# Substitutions in a nanobody designed against ThiamineS protein

The target was ThiamineS protein from Euryarchaeota: MQVILPDRSIRVLPPEPVRIEDLVISLGFLPTGVIVTRNGIIVPEDEEAGGDDELRIIQVSHGG

The starting nanobody, numbered sequentially, was: QVQLVESGGGLVQAGGSLRLSCAASGFTNDLRYMYWYRQAPGKEREWVAAIDVGIGITRYADSVKGRFTISRDNAKNTVYLQMNSLKPEDTAVYYCNVIEMRDEFTAVSYWGQGTQVTVSA

Folding the sequences together gives this model.
């Protein structure tokens, strides 16, 4: 499993399924402060990722 | 000025239908992701539905699959939530959330004011 961080660095993680919420926290992000895509498709934090998934973390700020 | 205007909430009996709308304006960049969230009294806000308007993919929470449909207007700045087969458990304030991309890895999130949906038994 590969995770592309907002600084464009890449983390390689074990293929075992993990909740996206837990993964995000383990990488040092707040789940409410990011959007995650799995293989280019948005996924909510309560879904899982694993295997050969490519994740991307998009850092989100509040507008207005 | 960025604006989100939600509408379509109301009181409905169980089994009924409502259609929520969220009209977005004043953005200078593409709105890539659009969401509906809901928050019931005494509960945390929860995700309901999402659309990636760039590739046309929709996603739904398990609790609403088969009953709710997210869509957008061809003008691409209005998103809808069609809610069918409503249950008392769907009672909540529904929020529109839109994501304006700054670049590939950063974005800005905007929220509407919310619209009340009340489903009576």
């Amino acid at each position: 499993m590969q995770v592309i961080l907002p600084d464009r660095s890449i983390r390689v993680l074990p293929p075992e399924p993990v909740r996206i919420e837990d993964l995000v926290i383990s990488l040092g992000f707040l789940p409410t402060g990011v959007i995650v895509t799995r293989n280019g498709i948005i996924v909510p934090e309560d879904e899982e990722a694993g295997g050969d998934d490519e994740l991307r973390i998009i850092q989100v700020s509040h507008g207005g | 000025q960025v604006q989100l205007v939600e509408s379509g909430g109301g009181l409905v009996q169980a089994g009924g239908s409502l259609r929520l709308s969220c009209a977005a304006s004043g953005f200078t960049n593409d709105l890539r992701y659009m969401y509906w969230y809901r928050q019931a009294p005494g509960k945390e806000r929860e995700w309901v539905a999402a659309i990636d308007v760039g590739i046309g993919i929709t996603r739904y929470a398990d609790s609403v699959k088969g009953r709710f449909t997210i869509s957008r207007d061809n003008a691409k700045n209005t998103v809808y939530l069609q809610m069918n087969s409503l249950k008392p458990e769907d009672t909540a304030v529904y929020y529109c959330n839109v994501i304006e991309m700054r670049d590939e890895f950063t974005a800005v999130s905007y929220w509407g004011q919310g619209t009340q949906v009340t489903v009576s038994a």

All structures and effects were predicted, and none rests on measurement.

## Step 1: methionine at 105, glycine at 107

Methionine in place of Phe105 and glycine in place of Ala107, both in the binder's CDR3, improved predicted binding, and the variant became the parent, the best design so far. Like phenylalanine, methionine lay against target Ile4, Pro6, Arg8 and Arg56, where its flexibility may have allowed an easier fit. Both positions kept their backbone hydrogen bonds, 105 to target Gln59 and 107 to Gln59 and Ser61. Binder Tyr33 and Ile57 gained hydrophobic contacts while Met101 and Glu104 lost packing, so the cause remained uncertain.

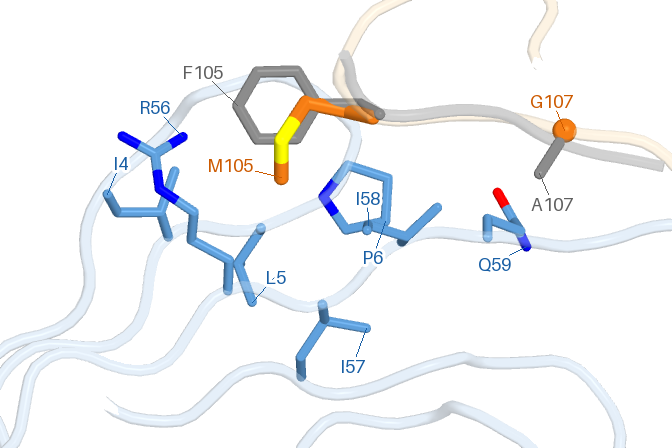
Met105 and Gly107 near target Ile4, Pro6 and Gln59, with old side chains gray, new ones orange and target residues blue. The close-ups each come from a single predicted structure, whose polar contacts are dashed; a bond that most other predictions lack is treated as absent in the text.

## Step 2: phenylalanine at 51, glycine at 110

The variant with phenylalanine in place of Ile51 and glycine in place of Tyr110 was predicted to bind worse and was dropped. Position 51, in CDR2, only grazed target Ile42 either way. Glycine removed the CDR3 ring that had covered target Gly63, the likelier cause.

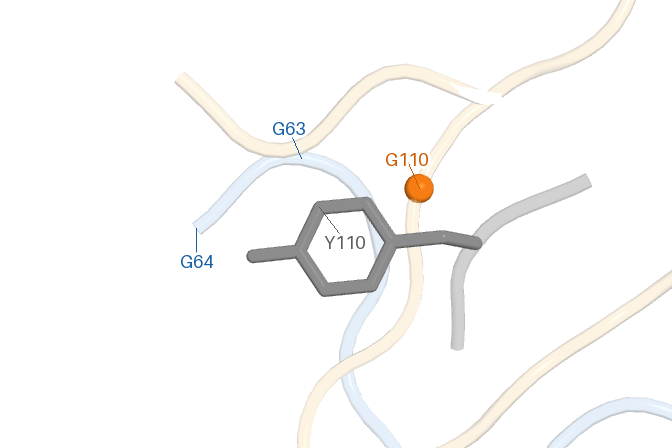
Glycine in place of Tyr110, near target Gly63 and Gly64.

## Step 3: isoleucine at 50, phenylalanine at 110

With isoleucine in place of Ala50 and phenylalanine in place of Tyr110, the nanobody was expected to bind like its parent, which was retained. The larger CDR2 side chain reached target Ile42, and phenylalanine covered target Gly63 and Gly64. Tyrosine's hydroxyl appeared dispensable.

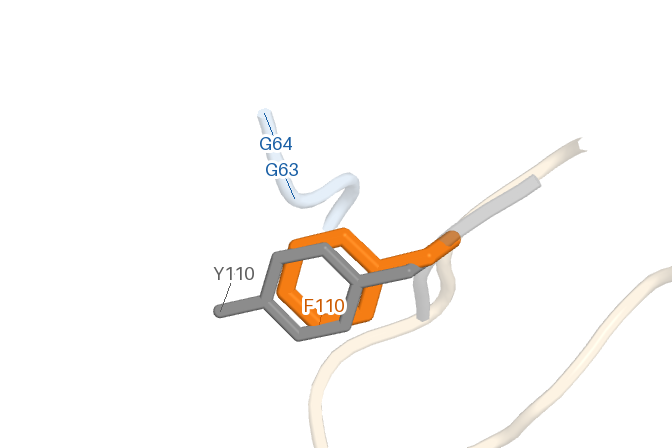
Phenylalanine in place of Tyr110, beside target Gly63 and Gly64.

## Step 4: histidine at 106, lysine at 108

Histidine in place of Thr106 and lysine in place of Val108 improved computed binding, and both were carried forward. The old CDR3 residues had merely brushed the target's last strand and tail. Histidine now met target Pro6 and lysine lay against Gly63, suggesting that longer reach helped at one or both positions.

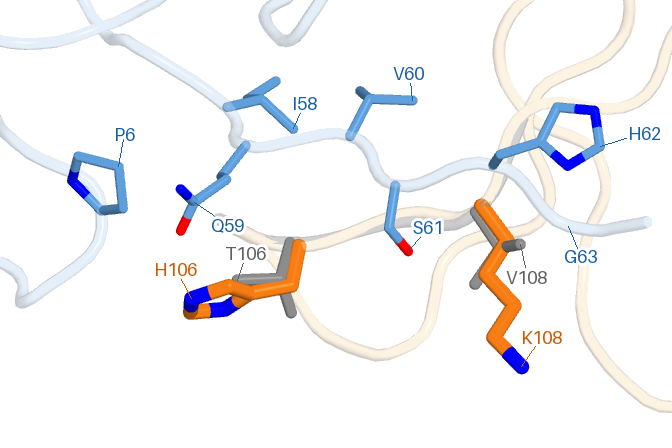
His106 and Lys108 near target Pro6 and Gly63.

## Step 5: proline at 57, aspartate at 104

Proline in place of Ile57 with aspartate in place of Glu104 brought no predicted gain or loss, and neither was kept. Proline preserved the CDR2 contact with target Ile41. Aspartate bridged target Arg8 and Arg56, whereas glutamate had reached only Arg8, and binder Asp103 also engaged Arg8. Such salt bridges may yield little when water competes for the charges.

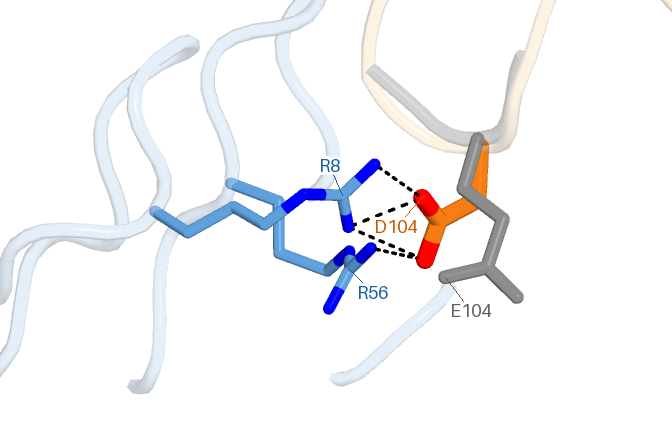
Aspartate in place of Glu104, with target Arg8 and Arg56.

## Step 6: threonine at 106, isoleucine at 108

With threonine in place of His106 and isoleucine in place of Lys108, the nanobody was modelled to bind more loosely, and the parent stood. Close contact with target Pro6 and Gly63 was lost, again suggesting that short, branched side chains suited this pair of positions poorly.

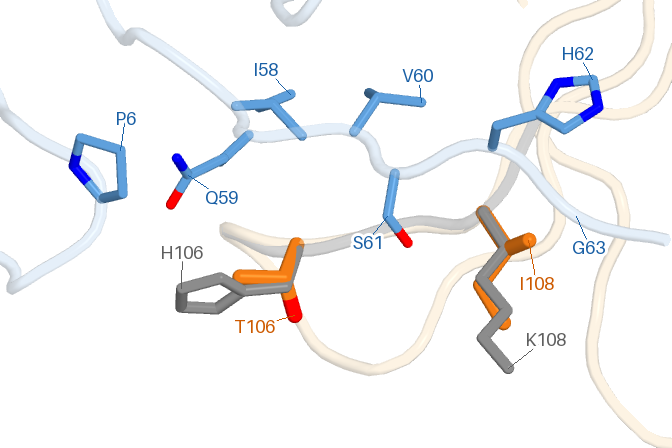
Thr106 and Ile108 near target Pro6, Gln59 and Gly63.

## Step 7: glycine at 57, alanine at 103, asparagine at 107, glutamate at 109

Glycine in place of Ile57, alanine in place of Asp103, asparagine in place of Gly107 and glutamate in place of Ser109 greatly weakened predicted binding and were discarded. The variant could not be placed reliably, so its contacts were unknown. In the parent, the backbones of 107 and 109 bonded to target Gln59, Ser61 and Gly63. Larger side chains may have disrupted that pairing, although removing the side chain that met target Ile41 could also have mattered.

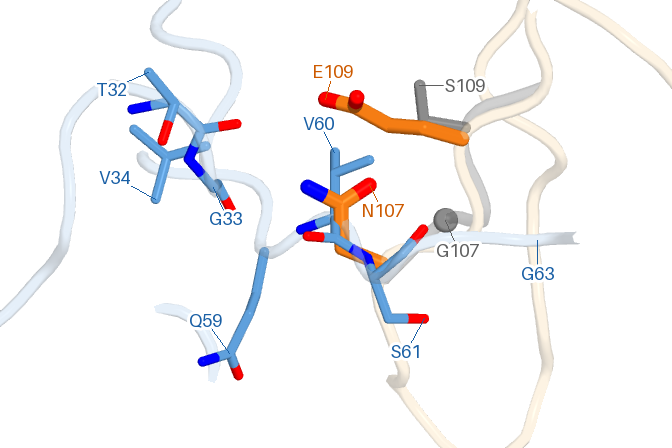
Asn107 and Glu109 laid onto the parent's pose, near target Gln59, Ser61 and Gly63.

## Step 8: lysine at 59, phenylalanine at 110

The variant with lysine in place of Arg59 and phenylalanine in place of Tyr110 showed no predicted gain or loss and was set aside. Lysine, in CDR2, still touched target Ile42 but lacked arginine's hydrogen bond to that backbone and its salt bridge to Glu47, which therefore seemed inessential. Either ring at 110 covered both terminal glycines of the target.

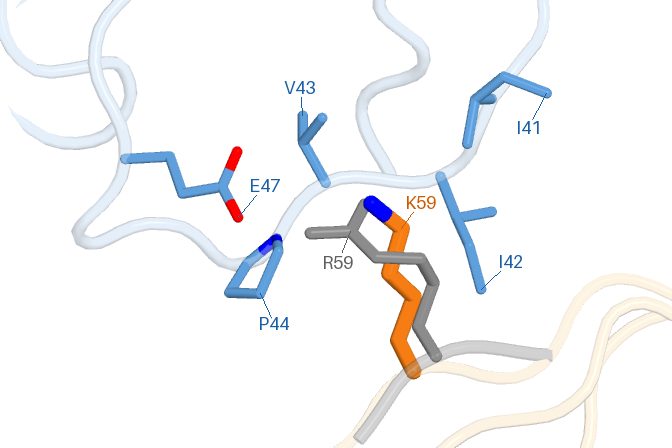
Lysine in place of Arg59, near target Ile42 and Glu47.

## Step 9: isoleucine at 50, aspartate at 104

With isoleucine in place of Ala50 and aspartate in place of Glu104, expected binding matched that of the parent, which stayed. Isoleucine again met target Ile42. Aspartate paired only with target Arg8, as glutamate had, so its bridge to Arg56 was not a constant feature.

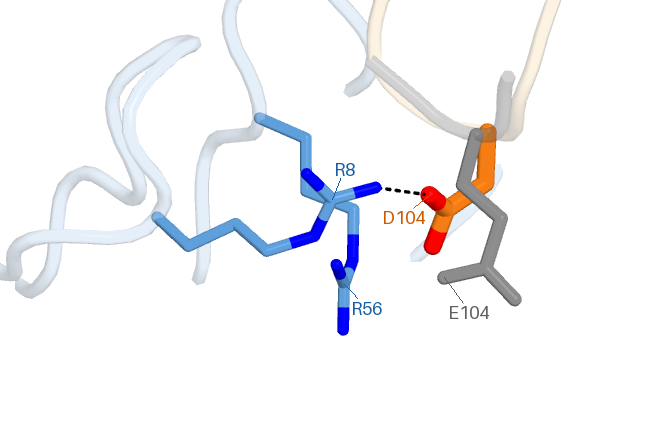
Aspartate in place of Glu104, near target Arg8 and Arg56.

## Step 10: leucine at 54, lysine at 59, aspartate at 104, phenylalanine at 110

Leucine in place of Gly54, lysine in place of Arg59, aspartate in place of Glu104 and phenylalanine in place of Tyr110 improved predicted binding, giving a new parent. Asp104 bridged target Arg8 and Arg56, binder Asp103 engaged Arg8, and Lys59 and Phe110 behaved as in step 8. Only Leu54, in CDR2, was previously untried, yet it had no persistent target contact. The contacts did not reveal whether it or the combination was responsible.

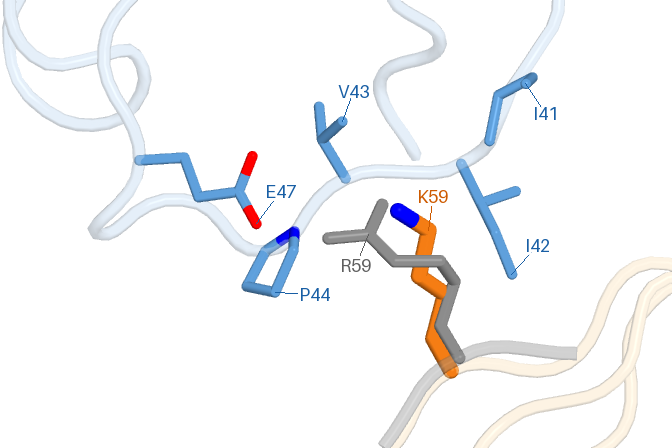
Lysine in place of Arg59, beside target Ile42, Pro44 and Glu47.

## Step 11: isoleucine at 50, proline at 57

Isoleucine in place of Ala50 with proline in place of Ile57 offered no computed gain or loss and was not adopted. They met target Ile42 and Ile41, respectively. Binder Lys59 exchanged target Ile42 for Glu47 and binder Tyr35 left target Ile35, so contacts seemed merely redistributed.

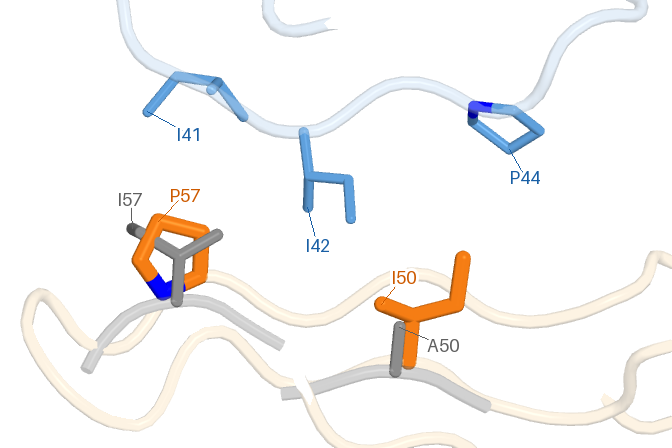
Ile50 and Pro57 with target Ile41, Ile42 and Pro44.

## Step 12: tyrosine at 29, leucine at 102

With tyrosine in place of Asn29 and leucine in place of Arg102, the nanobody was predicted to bind like the parent, which remained. Neither position, in CDR1 and CDR3 respectively, engaged the target steadily before or after, probably explaining the tolerance.

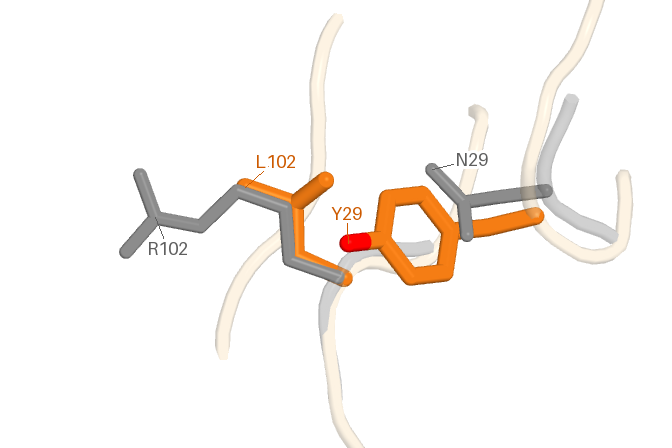
Tyr29 and Leu102, with no target residue near enough to draw.

## Step 13: alanine at 31, isoleucine at 50

Alanine in place of Leu31 and isoleucine in place of Ala50 left modelled binding essentially unchanged and were not retained. Position 31, in CDR1, stayed off the target. Ile50 reached target Ile42 and binder Met101 reached Ile58, but binder Tyr33, Tyr35 and Lys59 each lost a contact, perhaps cancelling any benefit.

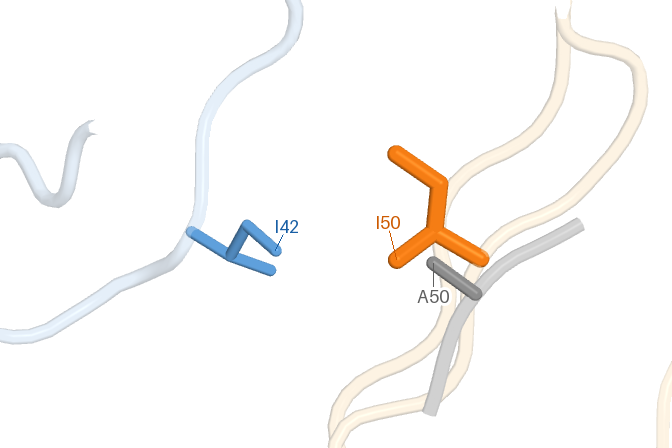
Isoleucine in place of Ala50, against target Ile42.

## Step 14: tyrosine at 29, glycine at 55

The variant with tyrosine in place of Asn29 and glycine in place of Ile55 was predicted to bind worse and was dropped. Tyr29 had been tolerated in step 12, which pointed toward Gly55. Isoleucine had only skimmed target Gly40, so glycine may have acted by loosening CDR2. Binder Phe110 also lost target Gly64, which binder Gln1 now touched.

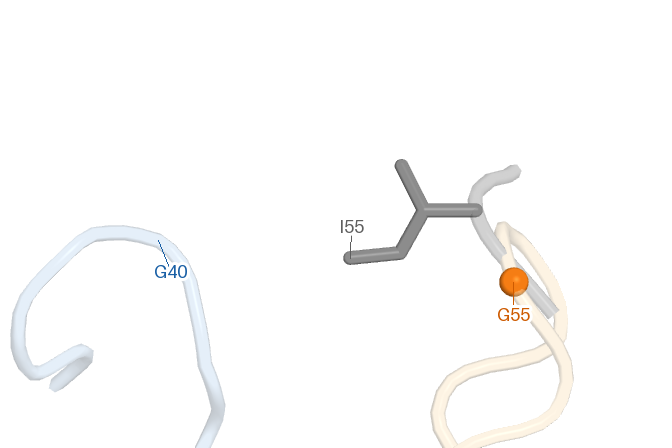
Glycine in place of Ile55, near target Gly40.

## Step 15: phenylalanine at 105, threonine at 106, arginine at 108, tyrosine at 110

With phenylalanine in place of Met105, threonine in place of His106, arginine in place of Lys108 and tyrosine in place of Phe110, the nanobody was expected to bind far more loosely and was rejected. Phenylalanine kept methionine's contacts and added target Arg56, while arginine still met Gly63. However, threonine lost histidine's light touch on target Pro6, tyrosine missed Gly64, and binder Asp104 lost its bridge to Arg8. Binder Arg32 also approached the like-charged target Arg56. The rigid ring at 105 may have shifted the loop.

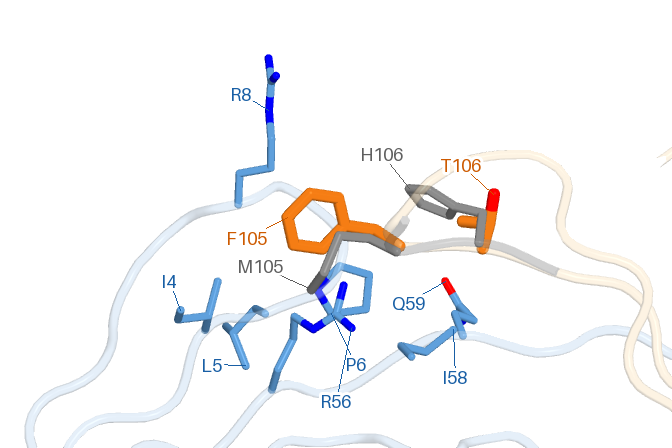
Phe105 and Thr106 near target Ile4, Pro6, Arg8 and Arg56.

## Step 16: methionine at 33, tryptophan at 35 and 108, leucine at 101

Methionine in place of Tyr33, tryptophan in place of both Tyr35 and Lys108, and leucine in place of Met101 greatly weakened predicted binding and were discarded. In CDR1, Tyr33 had spanned target Ile35, Ile42 and Ile58, but methionine reached only Ile42, and position 35 moved from target Ile35 to Ile42 and Pro44. Trp108 spread across target Ser61 to Gly63, while position 101 still only grazed Ile58. The new contacts apparently could not offset poorer coverage of the isoleucines, though no substitution was isolated.

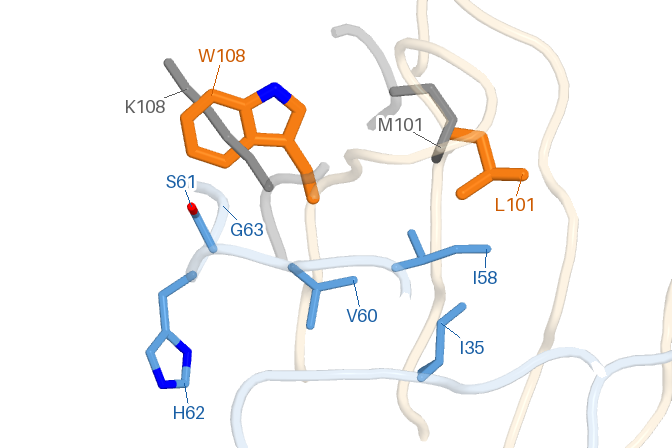
Trp108 and Leu101 near target Ile58, Ser61, His62 and Gly63.

## Step 17: aspartate at 31, phenylalanine at 105, threonine at 106, arginine at 108

The variant with aspartate in place of Leu31, phenylalanine in place of Met105, threonine in place of His106 and arginine in place of Lys108 was predicted to bind far worse and was dropped. Asp31 made no lasting target contact. As in step 15, binder Asp104 lost target Arg8 and position 110 lost Gly64, implicating the three shared CDR3 substitutions as a group.

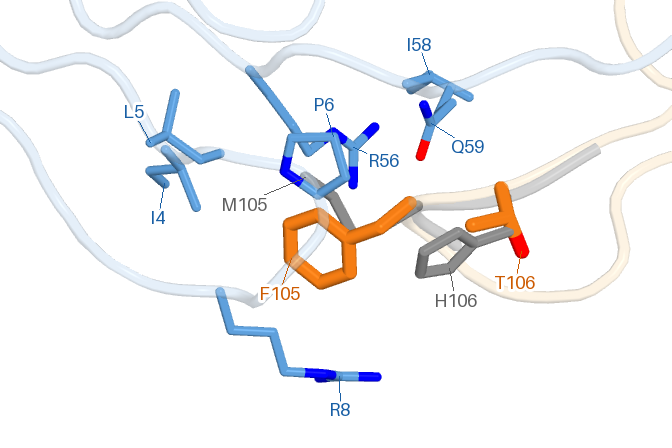
Phe105 and Thr106 near target Pro6, Arg8 and Gln59.

## The resulting design

The best design came from step 10 and carried Leu54, Lys59, Asp104, Met105, His106, Gly107, Lys108 and Phe110. It had a confidently modelled interface and was predicted to bind far better than the starting nanobody.

Its sequence was: QVQLVESGGGLVQAGGSLRLSCAASGFTNDLRYMYWYRQAPGKEREWVAAIDVLIGITKYADSVKGRFTISRDNAKNTVYLQMNSLKPEDTAVYYCNVIEMRDDMHGKSFWGQGTQVTVSA

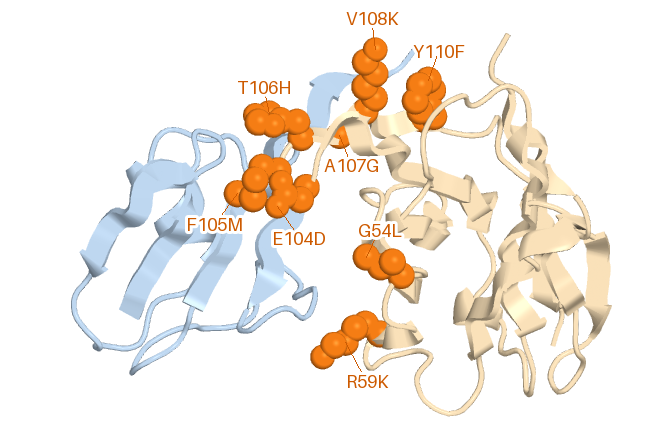
The final complex, with the target pale blue, the binder pale orange and substituted side chains as orange spheres.

## What the predictions favored

The predictions favored a CDR3 backbone paired with target Gln59, Ser61 and Gly63 through binder positions 105, 107 and 109, with small residues at the last two. Flexible methionine at 105 suited target Ile4, Pro6 and Arg8, accompanied by histidine at 106 and lysine at 108. An aromatic ring at 110 covered the target's terminal glycines, and acidic residues at 103 and 104 faced its arginines.

Binder Tyr33, Tyr35, Trp47, Ile57 and Ile99 supplied aromatic or aliphatic cover for target Ile35, Ile41, Ile42, Pro44, Ile58 and Val60, with Lys59 also against Ile42. Extra bulk at 50 brought no predicted benefit. Although only tested in combination, the changes to avoid were glycine at 55 or 110, larger residues at 107 and 109, replacement of the CDR1 tyrosines, and a return to Phe105 and Thr106.